# Nanobody edits against the GlcT PRD domain

The target is the PRD domain of GlcT from Staphylococcus epidermidis.

Target sequence: DISVINKLINKSITIIETDLQHSIDKQTIQYQRFIRHIQFLIYRLTKGEYLEAQENFISMIKTMYPRSFNTAYKILKMIQREFSVYVYEAEIVYLTLHINHFEVQISSE

Starting nanobody, numbered sequentially along the chain: QLQLVESGGGLVQAGGSMRLSCAASRNVEFFILGWHRQAPGKQRELVAKILKRLTDSADSVKGRFTISRDNTKNTVYLQMNSLKVEDTAVYYCAAQGPWDLPEYWGQGTQVTVSS

Structure prediction before any mutation:
Amino acid sequence: DISVINKLINKSITIIETDLQHSIDKQTIQYQRFIRHIQFLIYRLTKGEYLEAQENFISMIKTMYPRSFNTAYKILKMIQREFSVYVYEAEIVYLTLHINHFEVQISSE
Amino acid sequence: QLQLVESGGGLVQAGGSMRLSCAASRNVEFFILGWHRQAPGKQRELVAKILKRLTDSADSVKGRFTISRDNTKNTVYLQMNSLKVEDTAVYYCAAQGPWDLPEYWGQGTQVTVSS
């Protein structure tokens, strides 16, 4: 459902912008890749599919990118509440990397 | 469509070193890149994997094998040190993207460790 996807995207962007205290440039490839990732995450949820478990990567990425990890966690929890479903924690690895990319770009401005 | 091309395999004496390379035909920055191997009569097994700077490797190769990548060349490497006869296998490069992309595999390169 397109309206549900757009709602989740808007909520995700709000969470990111709030945590970073900075707007995200929507004219960038990084933004488009993030949007595409959210679309595929939602698609996987509707199909009952999941990303393969990445337990070692989850612990490493939490240590390496703690701020981005916390933001990604908020997004996952928001999605879980909206769909009343469990979202596999492997998703947090890719969300953290996407958010870290935004954080790095903002810091280099 | 992603193509993976391995190089660097061959014959090496036990205790020696060898570096495998895998060139990707396009940007693989967000892909999980990995090396797998299949010895004669055995199932293919994960050797090492890398996502950005995150790495993990099989217990049997920890401390001896190191996976790394060069994103400017879209290339992933496997540095193999202290090679053992049991490391003899066909080594395959693999890539898994974050979306519904299929898993991509290279053609494999033979590594033979002689005693």

All structures and binding outcomes here are computational predictions, not laboratory measurements.

## F to M at position 30, L to M at position 54, W to Y at position 99

The mutant carrying M30, M54 and Y99 ranks better than the starting nanobody and becomes the current lead. Both methionines inherit their predecessors' contacts: M30 in CDR1 rests on target L97 and H98, and M54 in CDR2 on target F57, M60, I61 and M64. In CDR3, Y99 retains target R36 and F40 and adds H37. Binder E29 loses its salt bridge to target R33. No single edit can be credited.

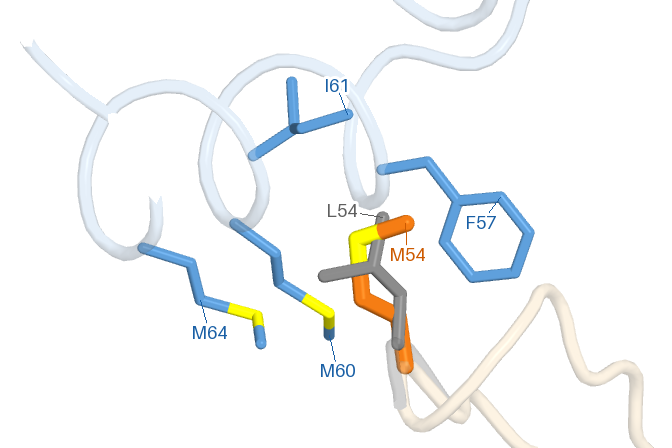
L to M at position 54 beside target F57, M60, I61 and M64, with the old side chain gray, the new orange and target residues blue. These views use one predicted model apiece and draw its polar contacts as dashes; the text counts only contacts that most of the models share.

## M to L at position 54

Restoring leucine leaves the ranking about level, so the current lead stays. Either side chain covers the same hydrophobic target patch, suggesting that both suit it. Elsewhere, binder N27 and E29 engage target R33, while binder M30 slips off target L97.

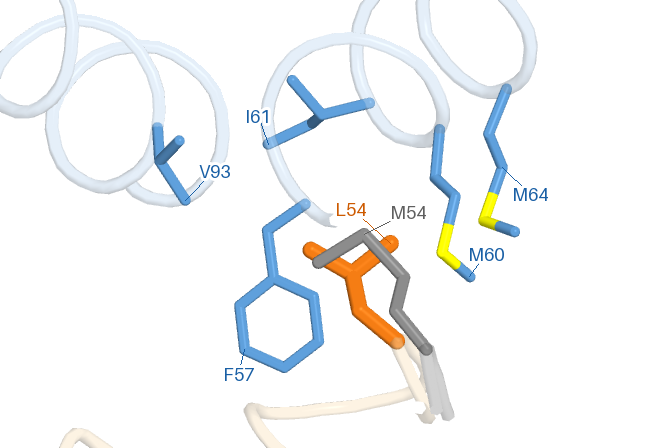
M to L at position 54, with target F57, M60, I61 and M64.

## G to D at position 97

Aspartate at this CDR3 position makes little predicted difference and is not kept. The glycine only grazes target Y94, and the aspartate finds no lasting partner, so its charge apparently goes unused.

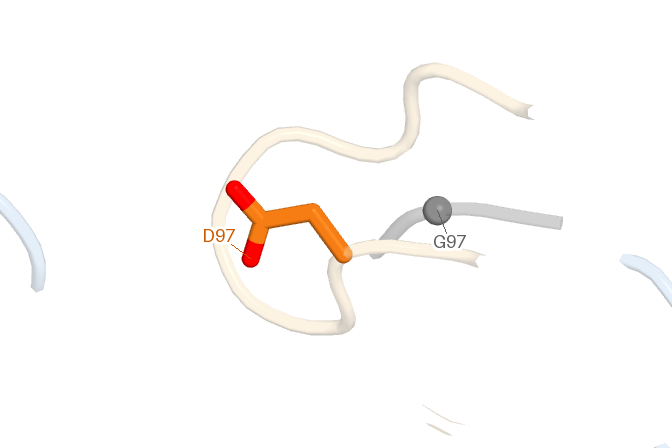
G to D at position 97, with no target residue near enough to draw.

## M to L at position 30, M to L at position 54

Together, these leucines are predicted to destabilize the complex and are dropped. The mutant cannot be placed reliably, leaving its contacts unknown. Because L54 alone is neutral, suspicion falls on the loss of binder M30, which lies against target L97 and H98.

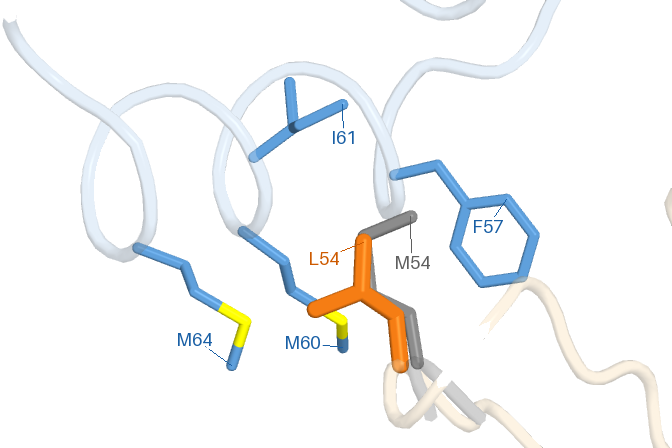
M to L at position 54, near target F57, M60, I61 and M64.

## D to G at position 100

The G100 mutant ranks alongside the current lead and is not adopted. In CDR3, D100 leans on target R44, whereas glycine only skims target R44 and L51. New hydrogen bonds, including one from the binder's Y99 backbone to target R44, may offset the missing side chain.

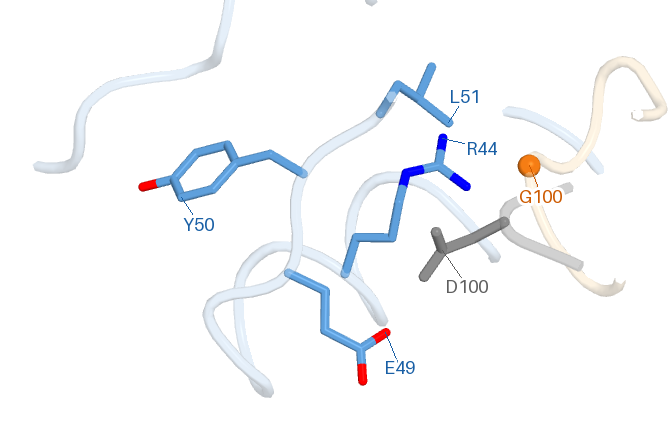
D to G at position 100, with target R44, E49, Y50 and L51.

## M to L at position 30

Alone, L30 probably ranks worse, and methionine stays. Packing against target L97 and H98 gives way to glancing contact with target R33, Y94, H98 and H101. Branched leucine may fit this helical surface less readily than flexible methionine, and polar contacts gained elsewhere do not appear to compensate.

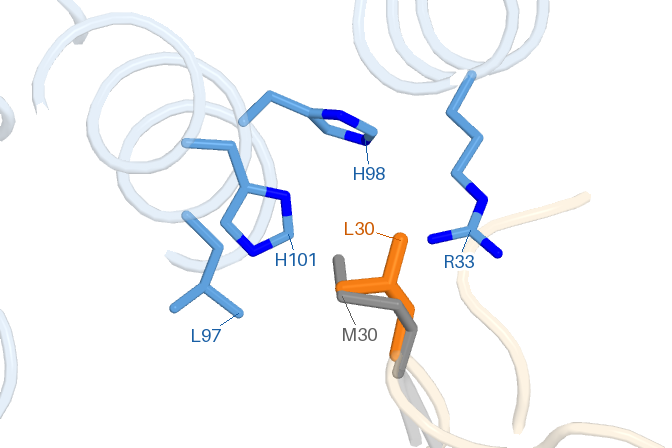
M to L at position 30, with target R33, L97, H98 and H101.

## M to L at position 30, D to N at position 100

Pairing L30 with N100 leaves predicted binding essentially unchanged, and the current lead holds. L30 again loses methionine's packing, merely brushing target Y94. N100 trades contact with target R44 for faint contact with R36 and F40. Asparagine may offset a cost of leucine, although the contacts do not show how.

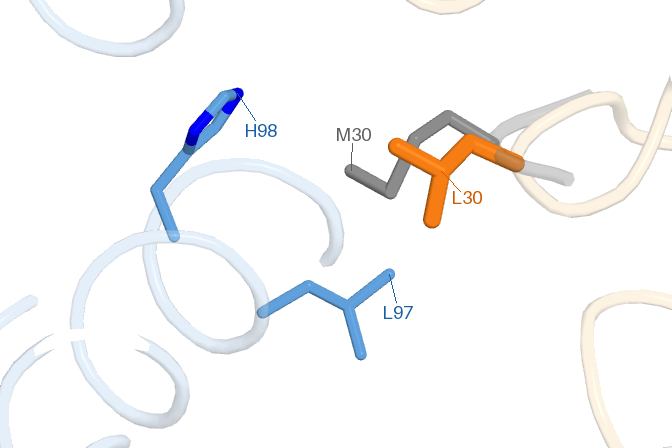
M to L at position 30, beside target L97 and H98.

## M to R at position 30, D to N at position 100

With R30 and N100, the nanobody ranks far worse, and the pair is discarded. No dependable binding geometry emerges. Only position 30 differs from the preceding mutant, which implicates arginine. Its positive charge is plausibly unwelcome beside the target's hydrophobic L97 and basic R33.

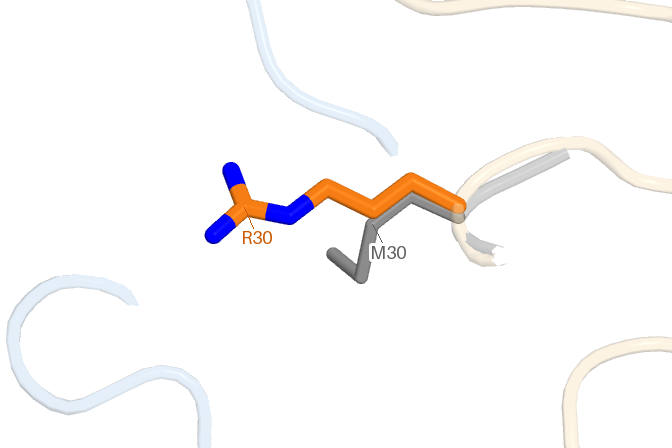
M to R at position 30, with the old binder overlaid on the new pose and no target residue near enough to draw.

## M to L at position 54, D to N at position 100

Combining L54 and N100 is predicted to stabilize the complex, and this mutant becomes the current lead. L54 keeps the hydrophobic patch, N100 keeps target R44, and binder L51 gains contact with target Y94. Since L54 alone is neutral, asparagine is the likelier contributor, at least in this pairing. Removing a negative charge near target E49 may help.

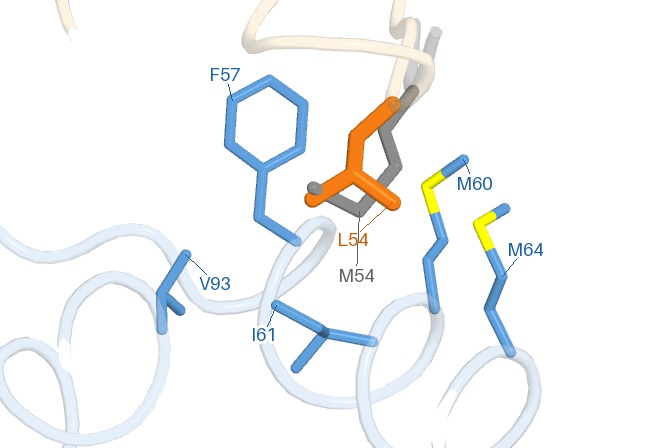
M to L at position 54, among target F57, M60, I61, M64 and V93.

## E to D at position 29

The D29 mutant ranks slightly better and takes over as the current lead. In the previous lead's model, this CDR1 glutamate forms a salt bridge with target R33, which the shorter aspartate hardly reaches. That weakened contact does not explain the small gain.

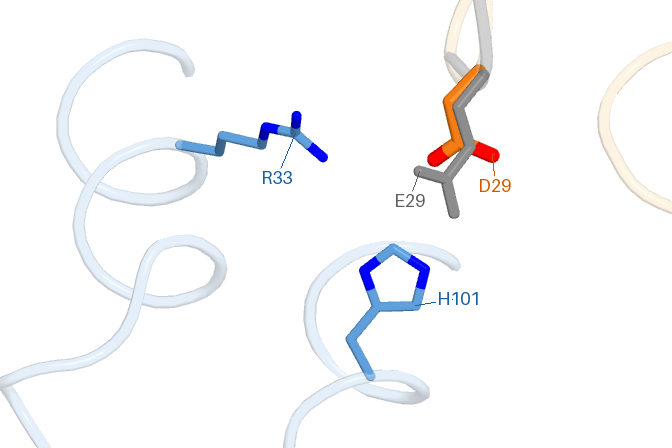
E to D at position 29, with target R33 and H101.

## M to F at position 30, K to E at position 52, G to D at position 97

Introducing F30, E52 and D97 has little effect on the ranking, and none is carried forward. F30 extends beyond target L97 and H98 to R33 and H101. In CDR2, E52 preserves lysine's contact with target L97 and adds a hydrogen bond to target H101. D97 remains unpartnered. Binder I32 shifts from target Q54 and F57 to Y94, possibly cancelling the gains.

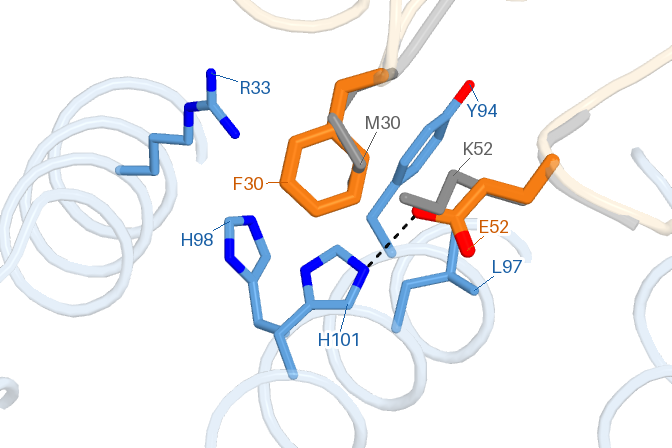
M to F at position 30 and K to E at position 52, with target R33, Y94, L97, H98 and H101.

## K to D at position 52, D to A at position 56

The mutant bearing D52 and A56 in CDR2 is predicted to bind more tightly and becomes the current lead. D52 still touches target L97 and gains a hydrogen bond to target Y65, whose hydroxyl suits a carboxylate. A56 gives up aspartate's hydrogen bond to target N56 and makes only marginal contact. Meanwhile, target R33 gains a hydrogen bond with binder N27 and a salt bridge with binder D29. These gains may outweigh the loss, but neither edit is tested alone.

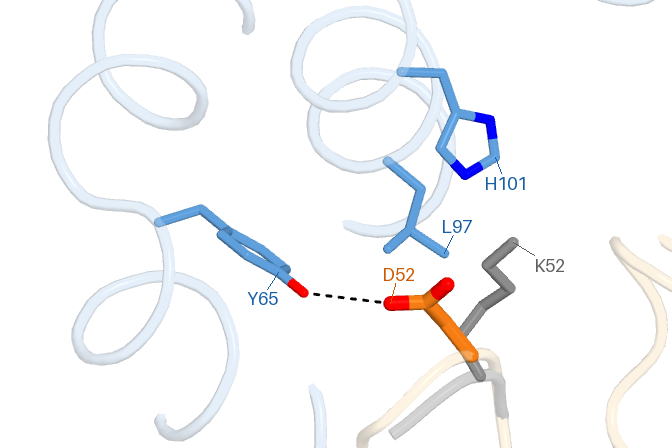
K to D at position 52, with target Y65, L97 and H101.

## M to K at position 30, Y to L at position 99, N to D at position 100

Predicted binding is far weaker with K30, L99 and D100, so the current lead stands. The modelled pose is too uncertain to interpret. Possible causes include placing a charge beside target L97, removing the aromatic ring from target R36 and F40, and putting an acid where binder N100 hydrogen-bonds to target E49. Their effects cannot be separated.

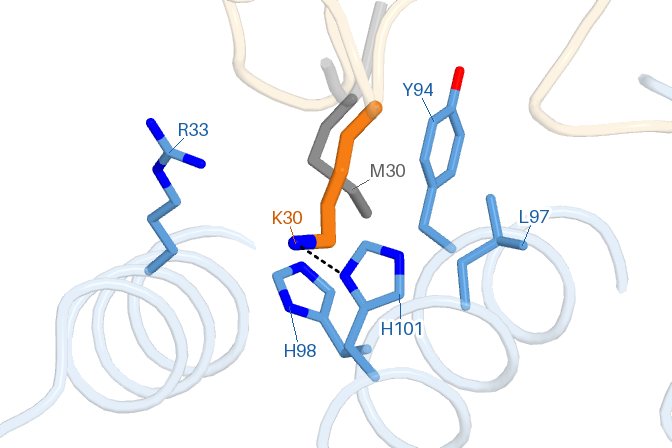
M to K at position 30, with target R33, Y94, L97, H98 and H101.

## N to Y at position 100

Tyrosine here ranks worse than the current lead, and asparagine is retained. Y100 keeps a hydrogen bond to target E49 but settles against target Y43 and E49 instead of R44. The bulky ring may fit this site less well than a compact amide.

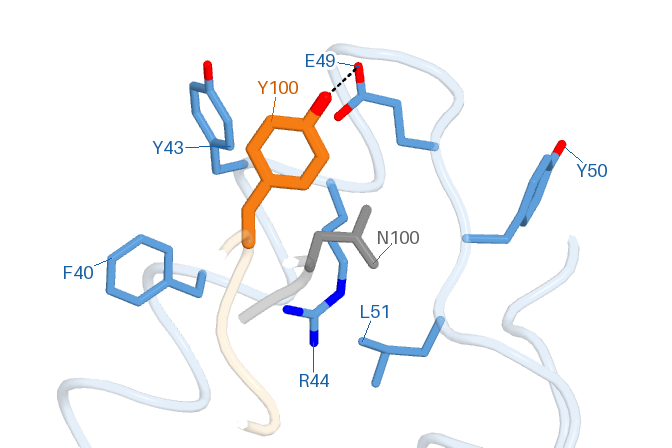
N to Y at position 100, with target F40, Y43, R44 and E49.

## The retained edits and what the target favors

The best design ranks far better than the start, with a moderately confident predicted interface. It carries E to D at position 29, F to M at position 30, K to D at position 52, D to A at position 56, W to Y at position 99 and D to N at position 100.

Final sequence: QLQLVESGGGLVQAGGSMRLSCAASRNVDMFILGWHRQAPGKQRELVAKILDRLTASADSVKGRFTISRDNTKNTVYLQMNSLKVEDTAVYYCAAQGPYNLPEYWGQGTQVTVSS

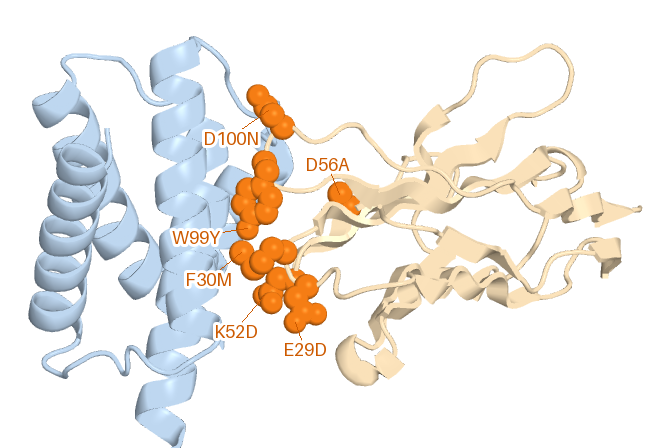
The final complex, with the target pale blue, the binder pale orange and side chains that differ from the start as orange spheres.

The predictions favor a hydrophobic center: binder I32, L51 and leucine or methionine at position 54 around target F57, with methionine, or perhaps phenylalanine, at position 30 against target L97 and H98. Every lead also sets an aromatic residue at position 99 against target R36 and F40.

Around this center, they favor compact polar side chains: binder N27 and D29 toward target R33, binder D52 (tested alongside A56) toward target Y65, and binder N100 toward target R44 and E49. The binder's unedited K49 and P98 backbone hydrogen-bond to target Q54 and R44, respectively. The predictions disfavor a positive charge at position 30, probably leucine there too, and bulky tyrosine at position 100.